# Mutating a minibinder against mycothiol acetyltransferase

The target is a bacterial mycothiol acetyltransferase.

Target sequence: MKPSSESPVIALRSPAHAADWLATRTIFSEYAASLAVDLCFQNFDQELADLPGEYAEPRGALLLAWVDGAVAGCCALRPFDACDYANAAEMKRLYVRPAYRGLGLGRLLTEGILDAARAAAYHCVLLDTLDDMEAARALYEDLGFVEIPPYYHNPHAGAHYLKVDIV

Starting binder: QLTPAEVRRMIANDPVGREAAQMVRDFFPGRPLDESLRAMEKDFAFLVERGYSVNEAAQHLKRILERPAR

The predicted pose of the binder on its target:
Amino acid sequence: MKPSSESPVIALRSPAHAADWLATRTIFSEYAASLAVDLCFQNFDQELADLPGEYAEPRGALLLAWVDGAVAGCCALRPFDACDYANAAEMKRLYVRPAYRGLGLGRLLTEGILDAARAAAYHCVLLDTLDDMEAARALYEDLGFVEIPPYYHNPHAGAHYLKVDIV
Amino acid sequence: QLTPAEVRRMIANDPVGREAAQMVRDFFPGRPLDESLRAMEKDFAFLVERGYSVNEAAQHLKRILERPAR
Repeated sequence: MKPSSESPVIALRSPAHAADWLATRTIFSEYAASLAVDLCFQNFDQELADLPGEYAEPRGALLLAWVDGAVAGCCALRPFDACDYANAAEMKRLYVRPAYRGLGLGRLLTEGILDAARAAAYHCVLLDTLDDMEAARALYEDLGFVEIPPYYHNPHAGAHYLKVDIV
Repeated sequence: QLTPAEVRRMIANDPVGREAAQMVRDFFPGRPLDESLRAMEKDFAFLVERGYSVNEAAQHLKRILERPAR
């Protein structure tokens, strides 16, 4: 009988090799398909073509979550200068593949992005989220995000806008 | 709580509110399914319920619509 492991091996890493970028484009596409709304208002196809784009170091970040060597989730950070908050970044594209939910990956990815924002000396991190993403909203509240006035126009009526301050 | 009809009336009666609504129509052309106008109205209601005057809420929405595309 084979010995079994009770815990998966979880790692957070930035894309480093060509295969990692292919996997990033794939999981970003899965993110977009999982939404009830079209992302064309954000120019998503161009974002995919240009990766890492605004997520490139040193001002941005992009993290992949790996479970037993398989890509399981993603999240990204970009500078966001066109708003009322000085020295702001925006967190985008938080997604965990359904097969890997329940492992705390959403929290790990978000915490990793907030650590990257702190390392890049941002004063705050912004995001928008949709009404039907209750688990993500509960996570953001636990991490100290608060609801704020819209910082850009999202054409979807279910959008909420959140901010957390970075020391 | 503001009703949708009250919000639309407040926007229509403010010059800056009319301008913001037109900016949404120009960028997200309206049909019976024009969710973008409903999104703007929801954001307007949020601002007024948090203590913004009608003109202050309209000015806020116009300002975010004038920023470059995301």

All structures and binding outcomes here are computed predictions, not lab measurements.

## F28→N and M40→Q

Binder F28 lies in a loop against target H153 and P155, while binder M40, in helix 3, only grazes H153. The predicted interaction with the target suffers badly when both are mutated. The variant cannot be placed reliably, so there are no new contacts to read. Making two hydrophobic side chains polar may cost packing at the interface or within the binder, but their effects can't be separated.

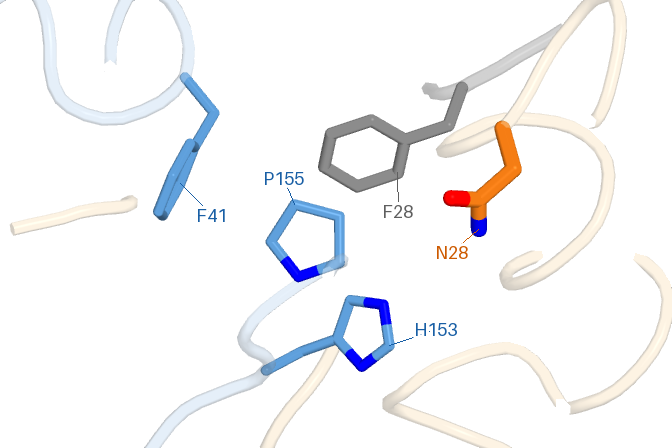
F28→N laid onto the earlier pose, with the old side chain gray, the new one orange, and target F41, H153 and P155 blue. Each close-up shows one of several predicted models, with close polar atoms joined by dashes; the text counts only contacts that most of the models share.

## F46→D and R63→K

Binder F46, in helix 3, covers target E147, I148 and P149, and binder R63, in helix 4, forms a salt bridge with target D84. After both mutations, the binder is expected to bind about as before, and the starting design stays.

K63 keeps the salt bridge, but D46 hardly reaches target P149 and P150. Binder R50 now engages target I148 and binder L47 reaches P150, which may make up for the missing ring.

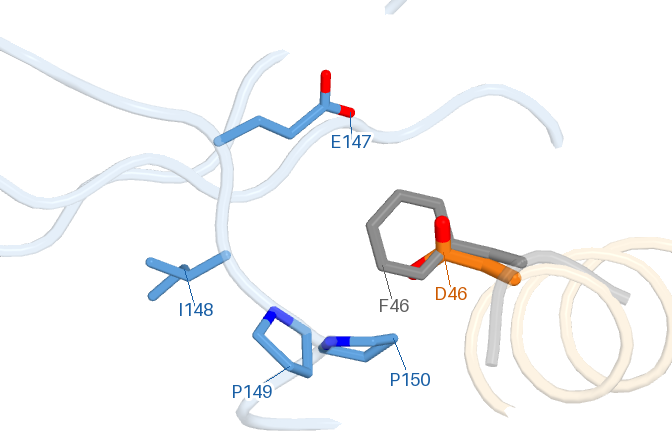
F46→D beside target E147, I148, P149 and P150.

## F46→W

Here the binder's ring over target E147, I148 and P149 becomes an indole. Next to the starting design, this variant is predicted to bind better, and it becomes the best design so far. W46 retains the packing and adds a hydrogen bond to E147. The indole NH is a donor that phenylalanine lacks, which may be what helps in this background.

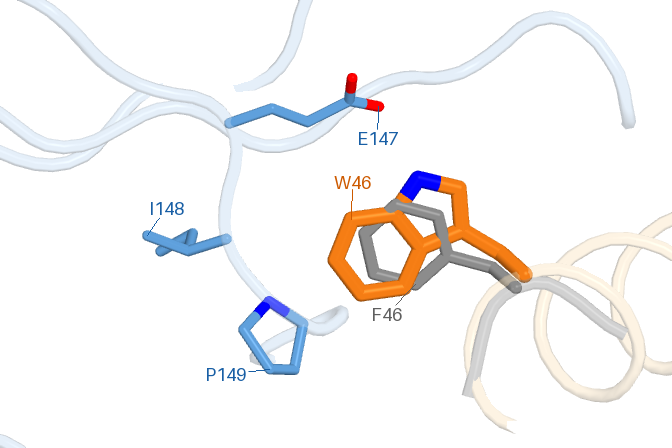
F46→W with target E147, I148 and P149.

## P68→Q

Binder P68 sits at the end of helix 4 and has no consistent contact with the target. With P68→Q, the binder ranks above the best design so far in predicted binding, and Q68 is carried forward along with W46.

The glutamine lies against target Y152 and H153 and hydrogen-bonds to the H153 backbone, although binder R67 loses its bond to the target's Y151 backbone. A long polar side chain plausibly suits this loop's exposed backbone, and removing proline may also steady the helix end.

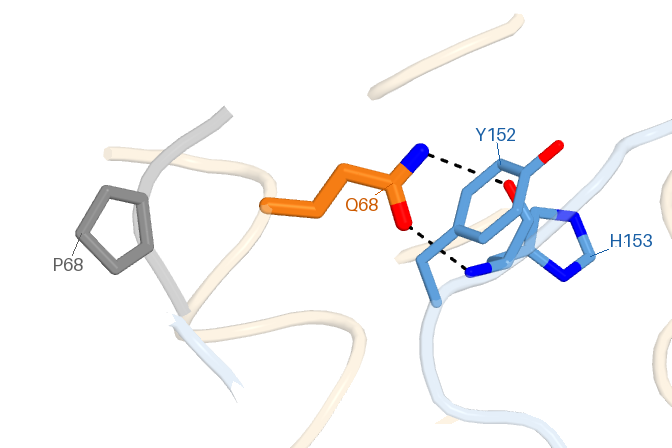
P68→Q with target Y152 and H153.

## K42→R

Binder K42, in helix 3, rests on target A157 and hydrogen-bonds to the backbone of A159. K42→R comes out as a predicted regression from the best design so far, so lysine stays. Arginine still touches A157 and forms a salt bridge with target D131, but the backbone bond is gone. That bond may be worth more here than the new charge pair.

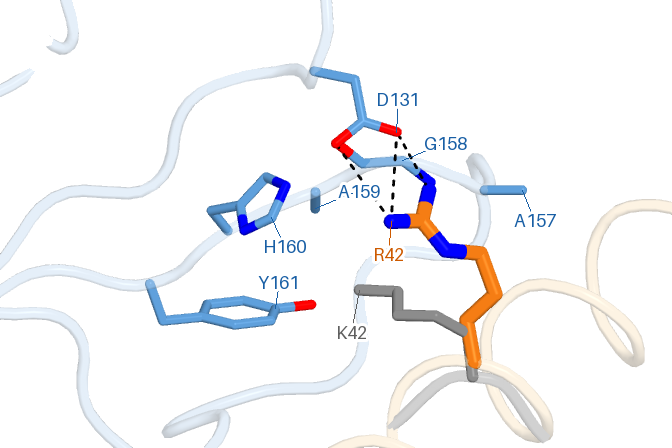
K42→R among target D131, A157, G158 and A159.

## A39→W and K42→W

Binder A39, in helix 3, fits against target P155, H156 and A157, a turn away from K42 and its contacts with target A157 and A159. The modelled interaction suffers greatly with tryptophan at both positions, and neither is kept.

W39 meets target H153 and P155, while W42 touches A157 and G158 and retains the A159 backbone bond. Binder F28 loses target P155. The bulk probably disturbs a close fit, though neither mutation can be blamed individually.

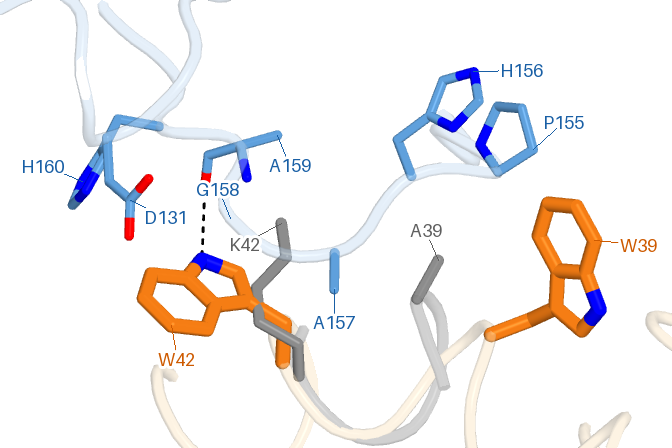
A39→W and K42→W near target D131 and P155 through H160, with the old binder laid onto the new pose.

## R38→L

Binder R38, in helix 3, just brushes target A157. After R38→L, the binder is predicted to bind more loosely, so arginine remains. Leucine makes the same marginal contact, and the contacts don't explain the drop.

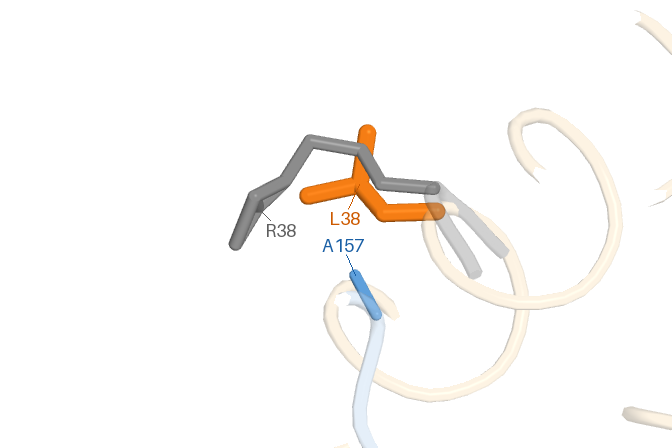
R38→L beside target A157.

## I64→W

Binder I64, in helix 4, nestles against target P150, Y151 and Y152. Compared with the best design so far, the I64→W variant is predicted to bind far worse, and it is dropped. No dependable bound arrangement emerges. A reasonable inference is that an indole is too large for the space isoleucine fills.

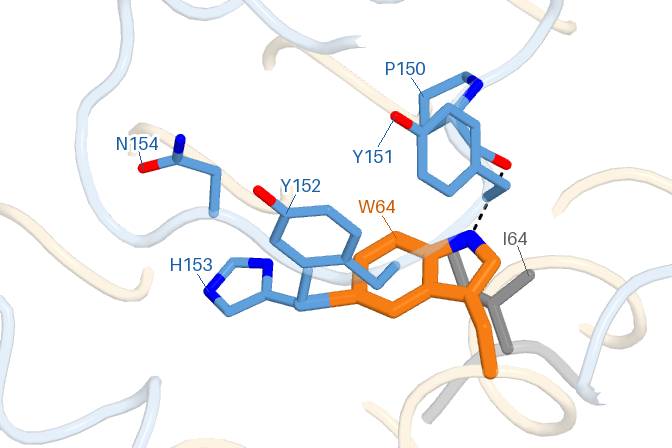
I64→W with target P150 through N154.

## E35→Y and M40→S

In helix 3, binder E35 hydrogen-bonds to target H156, and binder M40 makes only slight contact with target H153. With both mutations, the binder's predicted affinity ranks far below that of the best design so far, which stands.

Y35 lies against target P155 and H156 without the hydrogen bond, and S40 stays at the fringe of H153. The lost bond, the lost methionine bulk or both could be responsible.

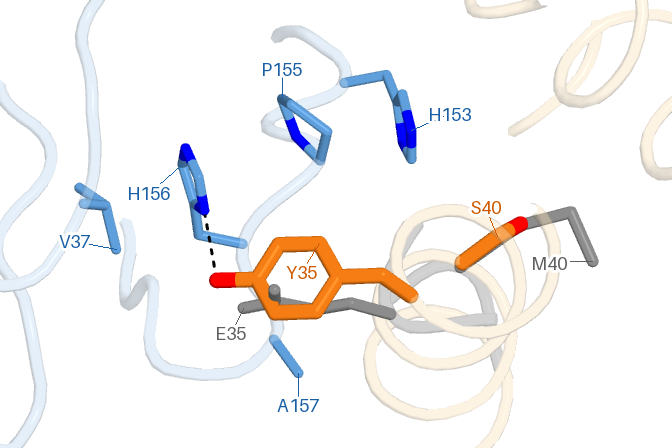
E35→Y and M40→S near target V37, H153, P155, H156 and A157.

## L47→G

Binder L47, in helix 3, leans on target P149. L47→G is a large predicted step back and is not kept. Glycine makes no lasting target contact, although binder H60 now touches target P150. The mutation removes a nonpolar partner for a proline ring and probably weakens the helix too.

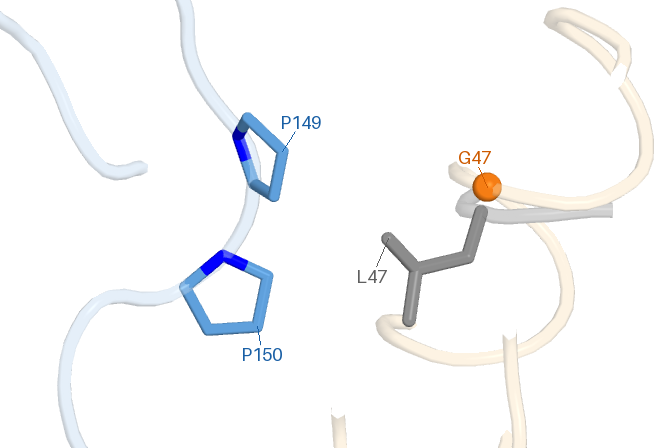
L47→G beside target P149 and P150.

## M40→S

This variant changes only binder M40, with its glancing contact to target H153. The predicted interaction suffers severely, so methionine stays.

S40 grazes H153 much as before, while binder K42 loses target A157 and binder I64 gains H153. These small shifts hardly account for the result, so M40 may support the binder's own fold. M40→S is enough to explain the earlier result with E35→Y, leaving the tyrosine's effect unknown.

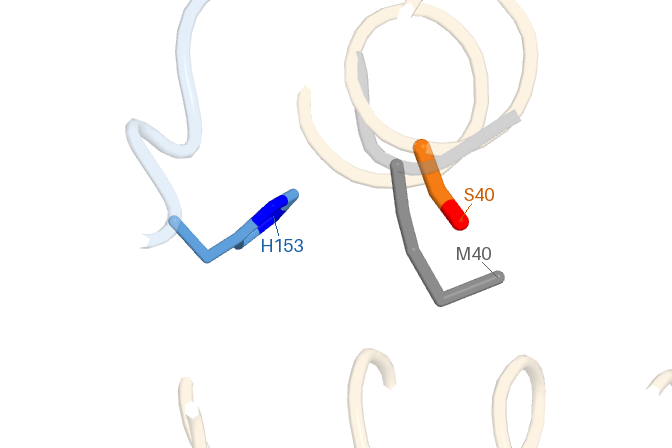
M40→S beside target H153.

## R63→P

Binder R63 pairs with target D84 from within helix 4. After R63→P, the binder is expected to bind much more loosely, and the mutation is discarded.

Proline has no steady partner on the target, and contacts shift elsewhere: binder F28 loses target P155, for example, and binder K42 loses target A157. Proline lacks the backbone NH that a helix needs, so distortion is a likelier cause than the missing salt bridge.

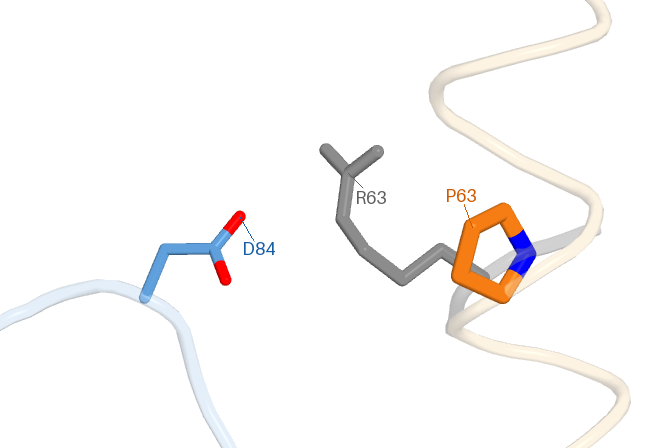
R63→P beside target D84.

## P32→M and Q59→A

Neither binder P32, at the start of helix 3, nor Q59, in helix 4, holds a contact with the target. Next to the best design so far, this variant is predicted to bind better, and both mutations are carried forward.

M32 lies over target P155 and H156, while A59 stays out of contact. Binder S36 gains hydrogen bonds to target H153 and the P155 backbone, and binder E35 trades its bond to H156 for one to the A157 backbone. Flexible, nonpolar methionine plausibly helps seat the helix on these rings, but neither mutation is tested alone.

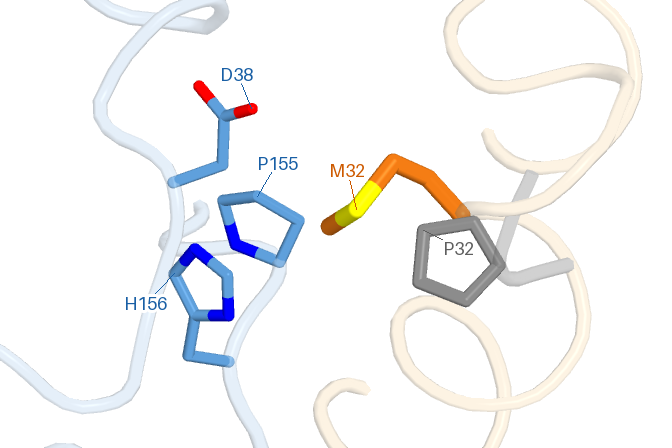
P32→M near target D38, P155 and H156.

## R63→L

Leucine now replaces the binder arginine that forms a salt bridge with target D84. With R63→L, the binder is predicted to rank alongside the best design so far, which keeps R63.

L63 scarcely reaches D84, so this salt bridge appears dispensable, perhaps because binder R67 also pairs with D84. Leucine sits well in helices, which supports the idea that proline's problem is the backbone.

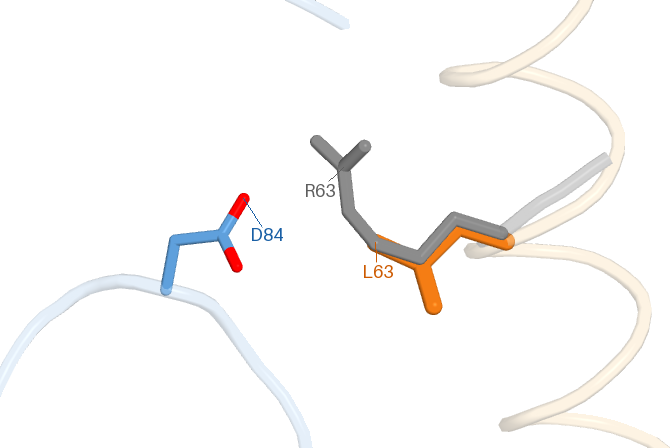
R63→L beside target D84.

## W46→F

Binder W46 covers target E147, I148 and P149 and hydrogen-bonds to E147. Going back to phenylalanine registers as no predicted change from the best design so far, and W46 stays.

F46 touches the same residues without the hydrogen bond. Tryptophan's earlier advantage seems to depend on context, and may matter less now that other contacts have been added.

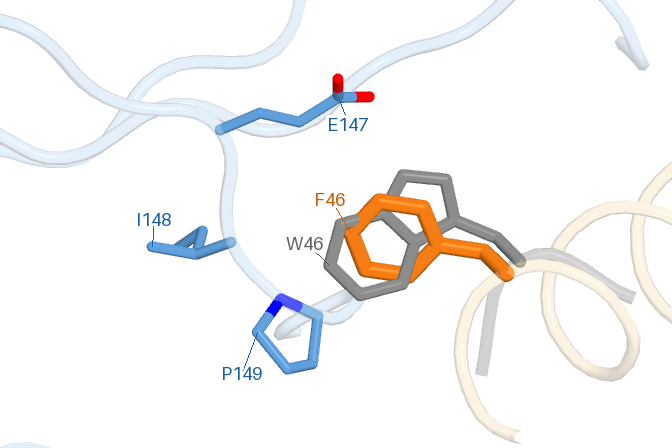
W46→F with target E147, I148 and P149.

## S36→A and M40→R

Binder S36, in helix 3, hydrogen-bonds to target H153 and sits against P155, with a bond between their backbones. Binder M40 lightly touches H153. The computed interaction suffers heavily with this pair, and neither mutation is adopted.

A36 keeps the P155 contacts but loses the H153 bond, and R40 presses more fully on H153. A charge at position 40 may be poorly accommodated, though this variant alone can't assign the blame.

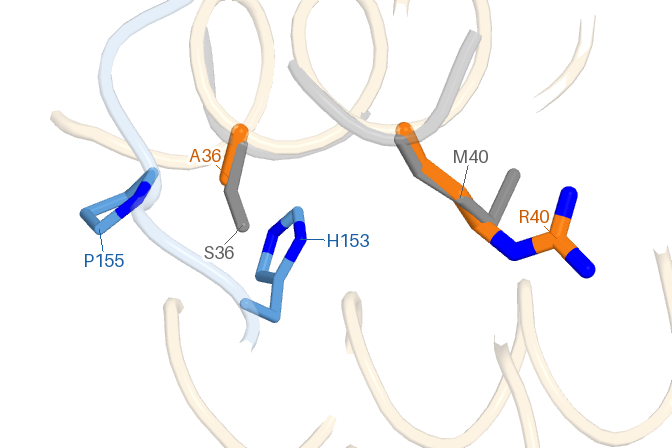
S36→A and M40→R with target H153 and P155.

## S36→A

Here only binder S36, the partner of target H153 and P155, is mutated. After S36→A, the binder is predicted to bind much as before, and serine is retained.

Alanine preserves the P155 contacts, and a hydrogen bond to H153 now comes from its backbone. The hydroxyl looks optional, which points to M40→R as the main liability in the previous pair.

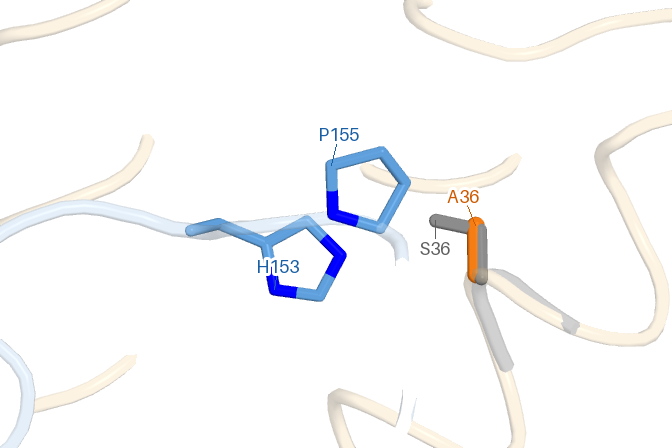
S36→A with target H153 and P155.

## R31→K

Binder R31 is a loop residue with no persistent target contact. The R31→K variant is predicted to bind as well as the best design so far, which remains unchanged. Lysine also stays clear of the target, and binder S36 loses its bond to target H153 at no apparent cost. That fits a charge-preserving swap outside the contact surface.

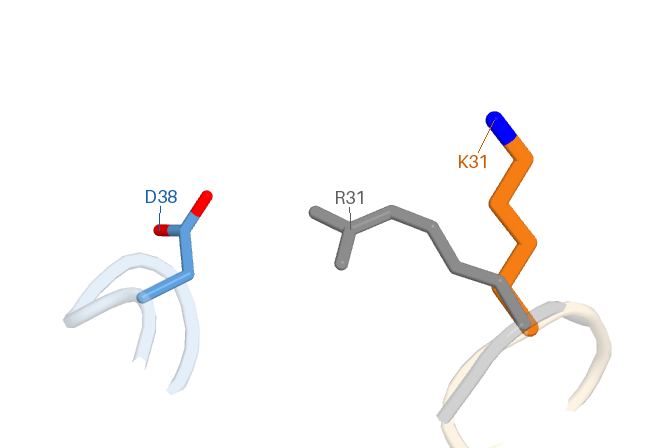
R31→K with target D38.

## L61→K

Binder L61, in helix 4, makes faint contact with target P150. With L61→K, the binder ranks level with the best design so far in modelled binding, so leucine stays. K61 hydrogen-bonds to target H153, but the cost of taking a charged group partly out of water may cancel the benefit.

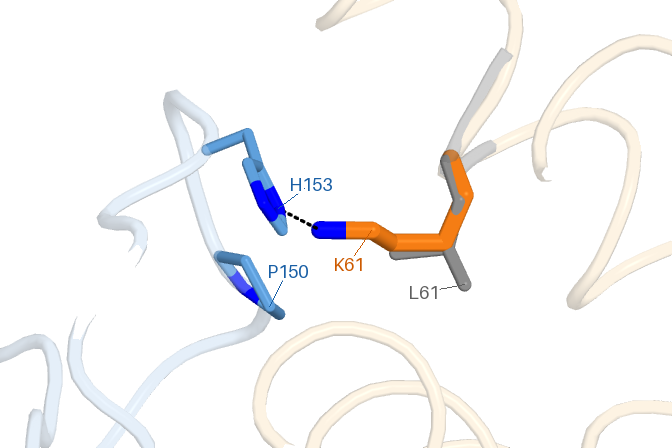
L61→K with target P150 and H153.

## The final design

The best design overall carries P32→M, F46→W, Q59→A and P68→Q. It is predicted to bind far better than the starting design, and its interface is modelled with confidence.

Final binder: QLTPAEVRRMIANDPVGREAAQMVRDFFPGRMLDESLRAMEKDFAWLVERGYSVNEAAAHLKRILERQAR

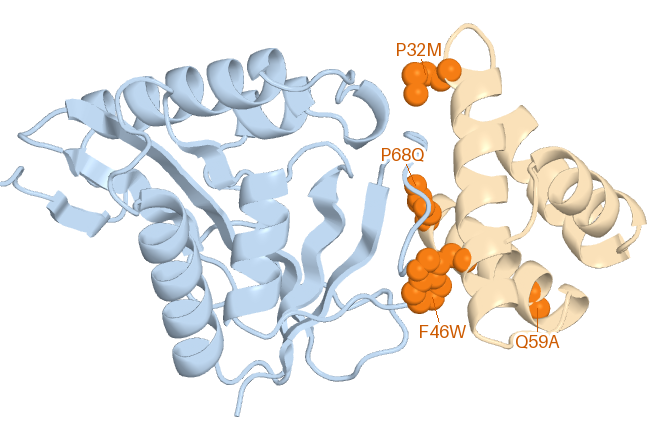
The final complex, with the target pale blue, the binder pale orange and the side chains that differ from the start as orange spheres.

## What this target wants from a binder

The predictions favor a binder whose helices 3 and 4 fit closely along the target from E147 to A159, a stretch that is mostly loop. Nonpolar side chains cover its prolines and aromatic rings: binder L47 and W46 on target P149, binder I64 on target P150 through Y152, and binder F28 and M32 around target P155. Phenylalanine serves as well as tryptophan at position 46 in the final background.

They also favor polar side chains that reach the target's backbone. The best-supported cases are binder K42 to target A159 and binder Q68 to target H153, with binder E35 and H60 making similar bonds. Binder R63 and R67 both pair with target D84, but position 63 accepts leucine, just as 36 accepts alanine. Binder M40 and R38 are worth keeping despite their minimal contact.

The predictions disfavor extra bulk at binder position 64 or at 39 and 42 together, arginine at 42, glycine at 47, proline at 63, and polar or charged replacements for M40. An added hydrogen bond or salt bridge does not reliably improve predicted binding, so judge each one by what it displaces.